A nanobody against a Clostridium ATP-cone domain, swap by swap

The target, an ATP-cone domain-containing protein from Clostridium (possibly just one domain of it): MNVIKKDGSIQNLNIEKIQTSIINASNDINFSLNSSDIKDISNEIITVLNKIRKDNTSTYELVGITIKSLIKLGFRDIAKSYFSHNLI

The starting binder, a 125-residue nanobody: QVQLVESGGGSVQAGGSLRLSCAASGRTSSIGSVAWFRQAPGKERENVAVIFLDVDLTYYAESVKGRFTISRDNAKNTVYLQMNSLKPEDTAVYYCAADSKRFSVSTDESEFEYWGQGTQVTVSS

The predicted pose of the binder on its target:
Amino acid sequence: MNVIKKDGSIQNLNIEKIQTSIINASNDINFSLNSSDIKDISNEIITVLNKIRKDNTSTYELVGITIKSLIKLGFRDIAKSYFSHNLI
Amino acid sequence: QVQLVESGGGSVQAGGSLRLSCAASGRTSSIGSVAWFRQAPGKERENVAVIFLDVDLTYYAESVKGRFTISRDNAKNTVYLQMNSLKPEDTAVYYCAADSKRFSVSTDESEFEYWGQGTQVTVSS
């Protein structure tokens, strides 16, 4: 799975970078995610990506999927923080 | 195809309020997010606010946080920008824009396919 960046460059999907961004967003609102929560959020993101994409996604789509995944799993406050910091 | 029509612009004294409306028509069910942008004379167009419709999450530019509120009325296919405590530096043409890529969200104007023609907001000191 490749990610088309804002500048048109292409990178491999790095789920660890997404997890880091989620953790940073949760820390900004003084909320601690445990490893099980991070795993569940990551699995939901990958599940949605695999349903809607074959080869490529974009940074903008990845941000949107991450926000929807966070909300689906009950992390609306983290989703709001993530939205504020990862909108590009 | 989607059409966007802004209304509610006008002239107001500093400290005043205005409410902009963005009425959407056409294939509106595909719209993922709606944004307000503004362009002051001699400046580049800038994002003011975004609403991610499916989840009702909102984003505001730092210069307008606490003064502007983006909201929607699903029954009317209309998005609003409530502008309070207006300042002369808010003077600009305000544009409504829509992104029809369902999962995508951005403040980058290049990601918005549909644009209104703009409405003028003038704030006098």

The site was mostly helical. The target's Ile52, Val63, Ile65, Ile67, Ala79 and Phe83 offered hydrophobic surface, with Leu87 on a nearby loop and Tyr60, Glu61, Lys68 and Lys80 adding polar groups. The nanobody met it with two binding loops, CDR2 and CDR3. Residues are numbered sequentially along each chain, not by an antibody scheme.

All structures and changes in binding described here were computed, and none was checked by experiment. Each trial altered the nanobody and was compared with the best design so far.

Trial 1. The CDR2 swap p.Asp54Glu was predicted to leave binding essentially unchanged. Glutamate carried the same charge on a longer side chain and kept aspartate's packing and salt bridge with the target's Lys68, although the binder's Phe52 lost contact with that lysine. Asp54 stayed.

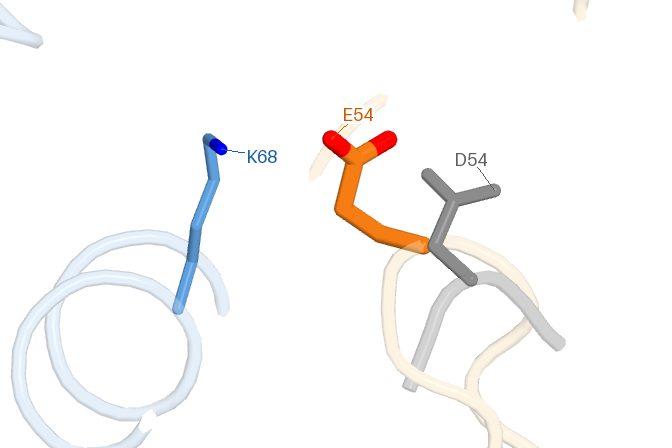
The swap p.Asp54Glu beside target Lys68, with the old side chain gray, the new one orange and the target's residues blue. These views use one predicted model apiece and draw its polar contacts as dashes; only those that persist from model to model count as bonds in the text.

Trial 2. With p.Leu57Met in CDR2, binding was predicted to improve greatly. Both side chains lay against the target's Ala79, Lys80 and Phe83, but their neighbors shifted. The binder's Phe52 left target Gly64, Ile67 and Lys68 for Leu87, its Val55 reached Gly64, and its Asp54 gained a backbone hydrogen bond to Lys68. Flexible, unbranched methionine may have let the loop settle better. Met57 was carried forward.

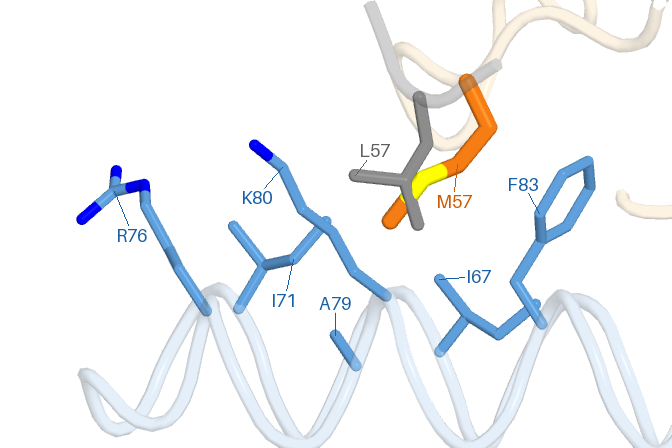
The swap p.Leu57Met among target Ile67, Ala79, Lys80 and Phe83.

Trial 3. In CDR3, p.Ser106Thr was predicted to improve binding. Threonine rested on the target's Tyr60, as serine had. It retained a hydroxyl and added a methyl group, which perhaps made a snugger fit against the ring. Thr106 was kept.

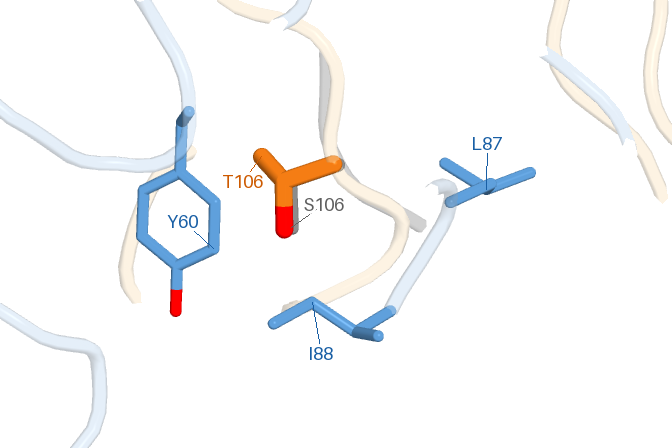
The swap p.Ser106Thr near target Tyr60 and Leu87.

Trial 4. The CDR3 swap p.Phe103Tyr made no clear difference to predicted binding. The ring still lay on the target's Gly64, Ile65 and Lys68, though it no longer touched target Ile52. The added hydroxyl seemed tolerated, but the swap was not adopted.

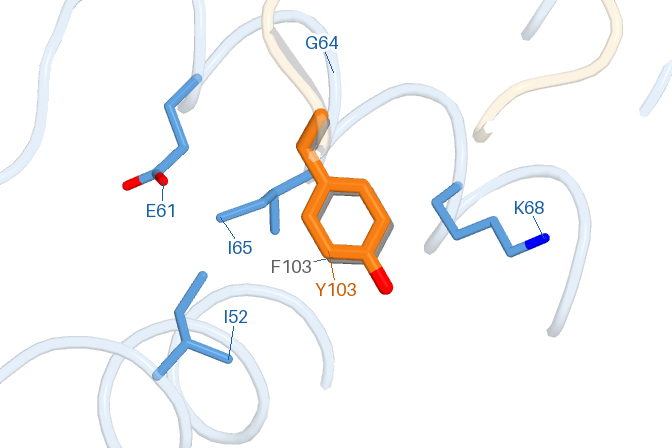
The swap p.Phe103Tyr near target Ile52, Gly64, Ile65 and Lys68.

Trial 5. Next came p.Thr106Ala, which was predicted to impair binding. Alanine still touched the target's Tyr60, so no lost partner explained the result. Its lone methyl probably covered less of the ring, and it lacked a hydroxyl. Thr106 remained.

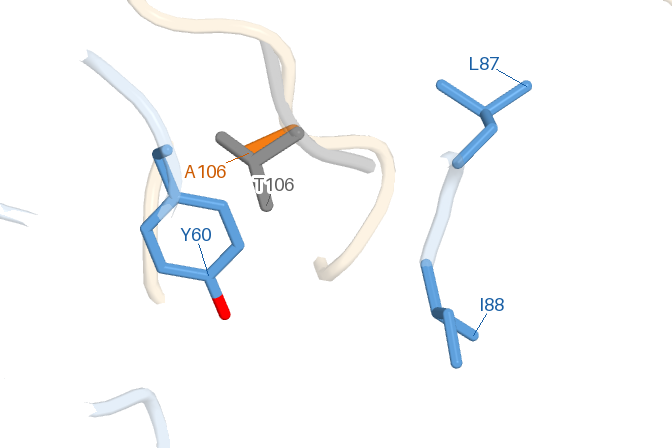
The swap p.Thr106Ala near target Tyr60 and Leu87.

Trial 6. After p.Val55Ile in CDR2, predicted binding was about the same. Valine had contacted the target's Gly64 and Ile67, and isoleucine also reached Lys68 and Phe83. Touching more residues brought no evident benefit, and Val55 stayed.

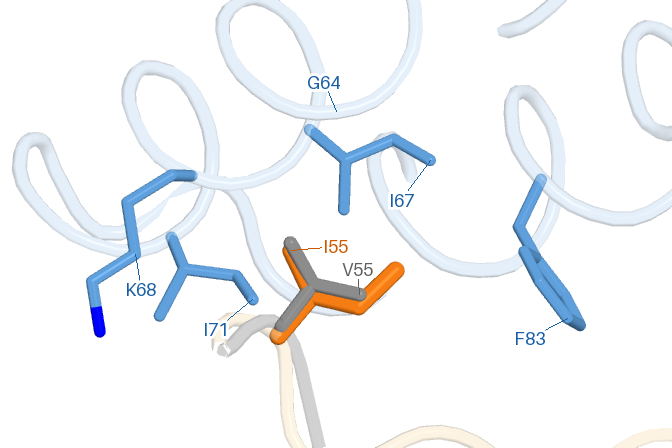
The swap p.Val55Ile among target Gly64, Ile67, Lys68 and Phe83.

Trial 7. The swap p.Asp54Leu was predicted to impair binding. Aspartate's backbone hydrogen bond with the target's Lys68 disappeared, and leucine only grazed that residue. The binder's Val55 also lost target Gly64, while its Phe103 gained target Val48. An acid apparently suited the positive lysine better than a hydrocarbon did. Asp54 was retained.

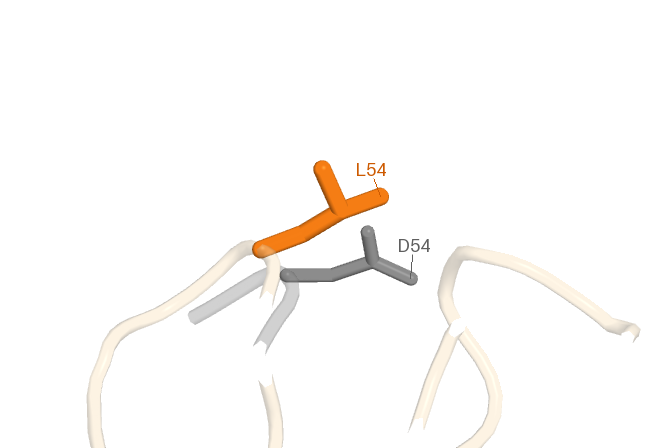
The swap p.Asp54Leu, with no target residue close enough to be drawn.

Trial 8. In CDR2, p.Phe52Ile was predicted to impair binding severely. Phenylalanine had spanned the target's Phe83 and Leu87, whereas isoleucine reached only Phe83. The binder's Asp54 traded its backbone hydrogen bond to target Lys68 for a salt bridge, and its Val55 moved from target Gly64 and Ile67 to Ile71 and Arg76. The broad ring may have held the loop in place, and it was kept.

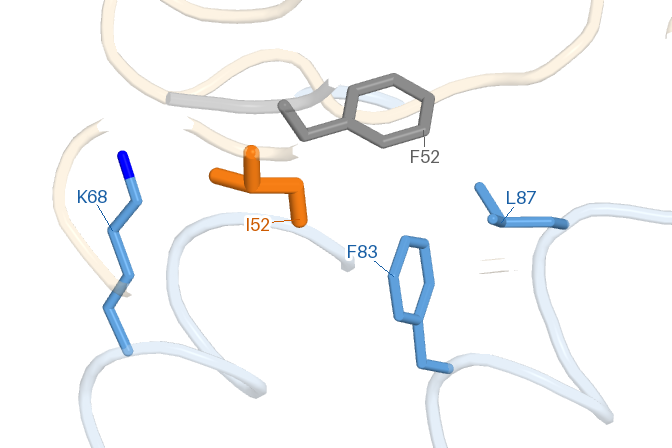
The swap p.Phe52Ile near target Lys68, Phe83 and Leu87.

Trial 9. The CDR3 swap p.Ser104Ile was predicted to impair binding. Serine had scarcely reached the target's Tyr60 and Glu61, while isoleucine pressed against both, so the contacts did not explain the loss. Its branched shape may have fitted poorly. Ser104 stayed.

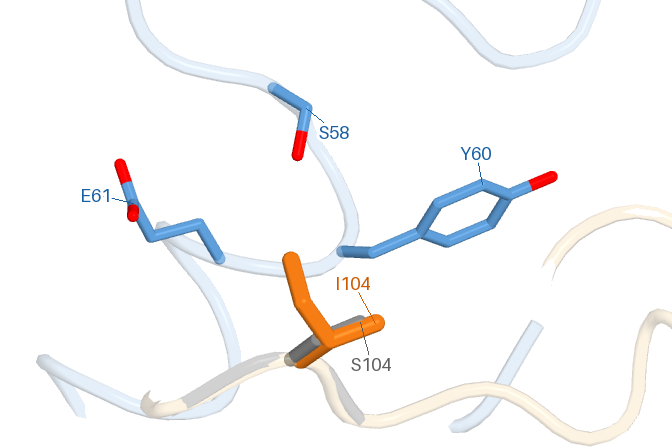
The swap p.Ser104Ile near target Ser58, Tyr60 and Glu61.

Trial 10. Together, p.Asp54Glu, p.Phe103Tyr and p.Ser104Phe were predicted to improve binding. Glu54 kept the backbone hydrogen bond to the target's Lys68 and added packing and a salt bridge. Tyr103 added target Val48 to the old ring's contacts, and Phe104 lay against target Tyr60 and Glu61, though the binder's Val55 lost target Gly64. The first two swaps had been neutral separately, but Phe104 had not been tried alone, so the gain could not be assigned to one. All three were carried forward.

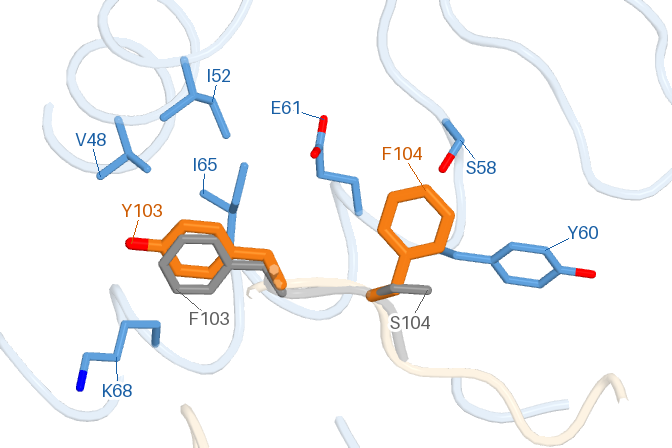
The swaps p.Phe103Tyr and p.Ser104Phe near target Val48, Ile52, Tyr60, Glu61 and Lys68.

Trial 11. Combining p.Val55Ser, p.Asp56Asn and p.Tyr103Ile was predicted to impair binding sharply. No reliable bound arrangement emerged. Previously, Val55 had touched the target's Ile67 and Lys68, Tyr103 had covered the patch around target Ile65, and Asp56 had had no consistent partner. Reduced hydrophobic coverage was a plausible cause, but no single swap could be blamed. None was kept.

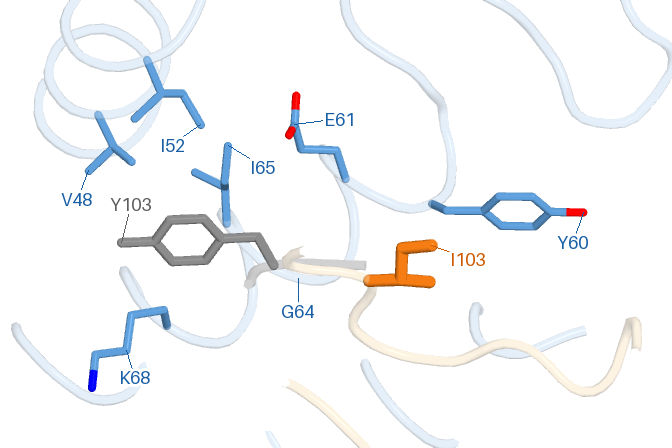
The swap p.Tyr103Ile, laid onto the earlier design's pose, near target Val48, Ile52, Ile65 and Lys68.

Trial 12. The set p.Met57Ala, p.Phe104Leu and p.Val105Ile was predicted to impair binding greatly. The nanobody's placement became uncertain, leaving only the old contacts to reason from. Alanine probably could not match methionine's reach across target Ile67, Ala79, Lys80 and Phe83. The other swaps altered CDR3 where Phe104 packed on target Tyr60 and Val105 hydrogen-bonded to it, backbone to backbone. Their shares were unresolved, and all were dropped.

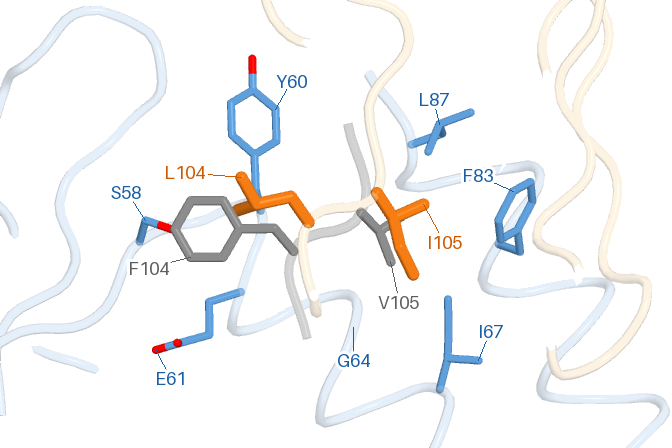
The swaps p.Val105Ile and p.Phe104Leu near target Tyr60, Glu61, Gly64 and Phe83.

Trial 13. On its own, p.Met57Glu was predicted to impair binding. Glutamate formed a salt bridge with the target's Lys80 and still touched Phe83, but gave up Ile67 and Ala79. The new charge pair apparently did not repay the lost hydrophobic packing. Met57 remained.

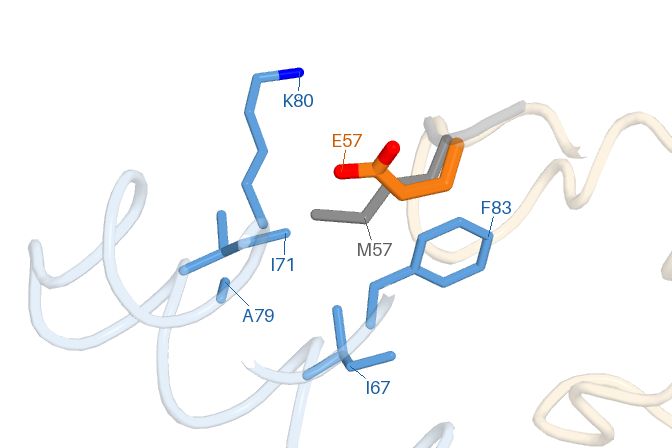
The swap p.Met57Glu among target Ile67, Ala79, Lys80 and Phe83.

Trial 14. With p.Tyr103Glu, binding was predicted to be heavily impaired. Glutamate formed a salt bridge with the target's Lys68 and touched Glu61, but abandoned Val48, Ile52, Gly64 and Ile65. The binder's Glu54 also lost its backbone hydrogen bond to that lysine. A charge seemed a poor substitute for a ring on this largely nonpolar patch, and Tyr103 stayed.

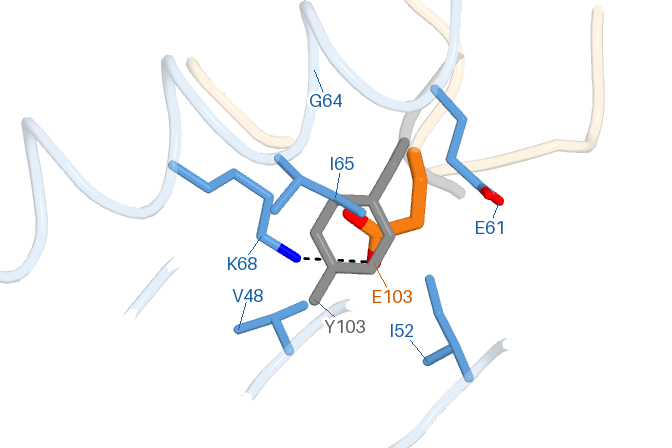
The swap p.Tyr103Glu near target Ile52, Glu61, Ile65 and Lys68.

Trial 15. Tried alone, p.Phe104Leu was predicted to impair binding. Leucine touched the same target residues, Tyr60 and Glu61. Alongside the isoleucine result, this suggested that a flat aromatic face suited the spot better than branched aliphatic bulk. Phe104 was retained.

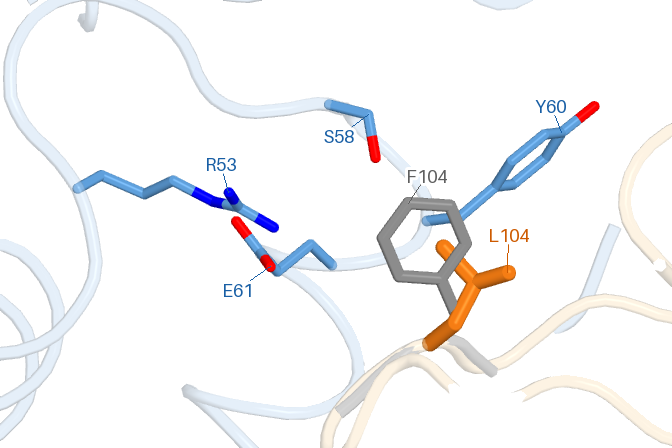
The swap p.Phe104Leu near target Ser58, Tyr60 and Glu61.

Trial 16. The swap p.Tyr103Arg was predicted to impair binding drastically. No dependable model of the complex resulted. Arginine would have brought a positive charge to the hydrophobic patch that tyrosine had covered, beside the target's Lys68. Since both charges had fared badly, losing the ring was the likely common cause. Tyr103 stayed.

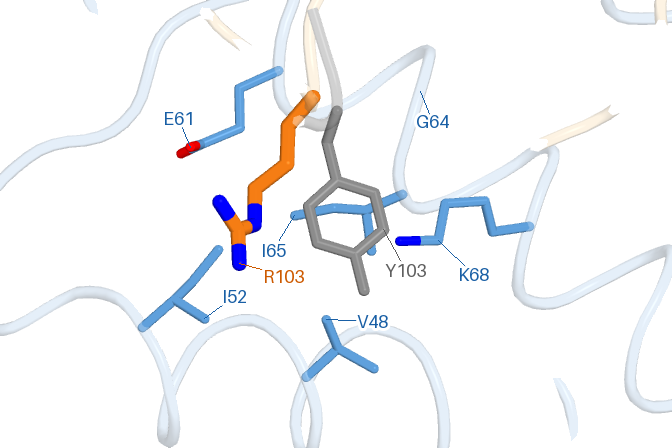
The swap p.Tyr103Arg near target Val48, Ile52, Ile65 and Lys68.

Trial 17. Made together, p.Val55Glu, p.Met57Glu and p.Phe104Leu were predicted to impair binding severely. The nanobody could not be placed with confidence. The latter two swaps had each been unfavorable alone, and Glu55 put another charge where valine had touched the target's Ile67. Its own effect was unknown, and none was adopted.

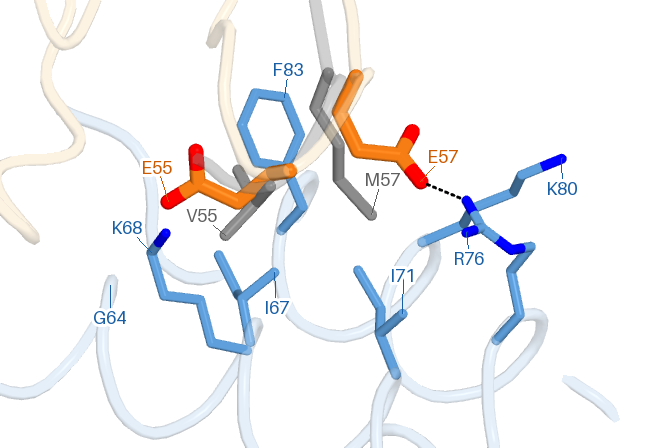
The swaps p.Met57Glu and p.Val55Glu near target Ile67, Lys68, Lys80 and Phe83.

Trial 18. In CDR2, p.Thr58Ile left predicted binding much as it was. Both side chains only brushed the target's Phe83, although the binder's Val55 regained target Gly64. The position was probably too peripheral for this swap to matter, and the binder kept Thr58.

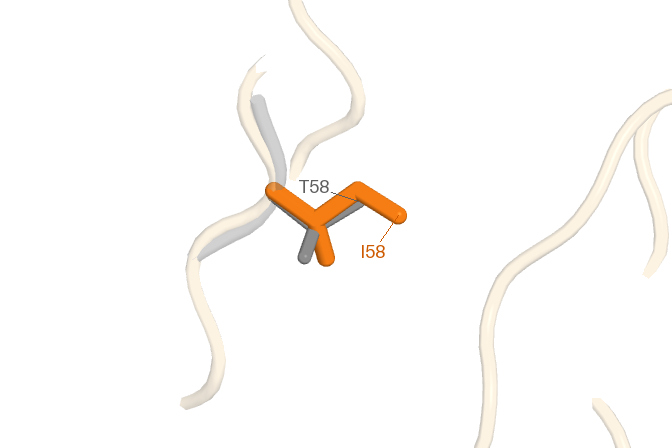
The swap p.Thr58Ile, with no target residue near enough to be shown.

Trial 19. The swap p.Thr106Ile was predicted to impair binding. Isoleucine still rested on the target's Tyr60, but the binder's Asp108 lost its hydrogen bond to that tyrosine and its Glu111 lost contact with it. The binder's Val105 also left target Gly64, while its Phe104 gained target Ser58. A larger side chain without a hydroxyl may have unsettled CDR3. Thr106 remained.

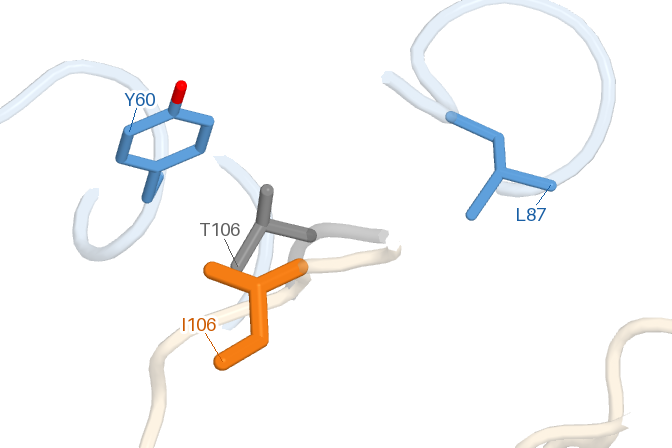
The swap p.Thr106Ile near target Tyr60 and Leu87.

The best design overall came from trial 10 and carried p.Asp54Glu, p.Leu57Met, p.Phe103Tyr, p.Ser104Phe and p.Ser106Thr. It was predicted to bind far better than the start, with a confidently modelled interface.

Its sequence: QVQLVESGGGSVQAGGSLRLSCAASGRTSSIGSVAWFRQAPGKERENVAVIFLEVDMTYYAESVKGRFTISRDNAKNTVYLQMNSLKPEDTAVYYCAADSKRYFVTTDESEFEYWGQGTQVTVSS

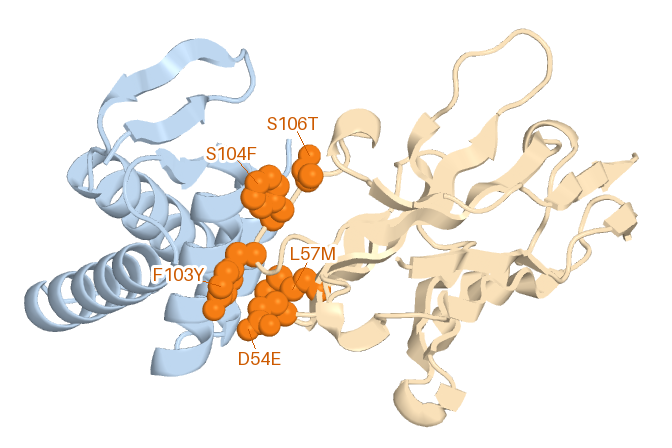
The whole final complex, with the target pale blue, the binder pale orange and side chains that differ from the start as orange spheres.

For this target, the predictions favored hydrophobic coverage with well-placed rings. In the binder's CDR2, that meant Phe52 over target Phe83 and Leu87, flexible Met57 across target Ile67, Ala79, Lys80 and Phe83, and valine or isoleucine at 55. Either acid suited binder position 54, beside target Lys68.

In CDR3, they favored an aromatic ring at 103 on the patch around target Ile52 and Ile65, phenylalanine at 104 against target Tyr60 and Glu61, and small, hydroxyl-bearing threonine at 106. The binder's Val105 and Asp108 supplied hydrogen bonds to target Tyr60, though neither was varied alone.

The predictions argued against branched aliphatic replacements at binder positions 52, 54, 104 and 106, alanine at 106, glutamate at 57 and either charge at 103. Gaining a salt bridge at the cost of hydrophobic packing was a trade to avoid.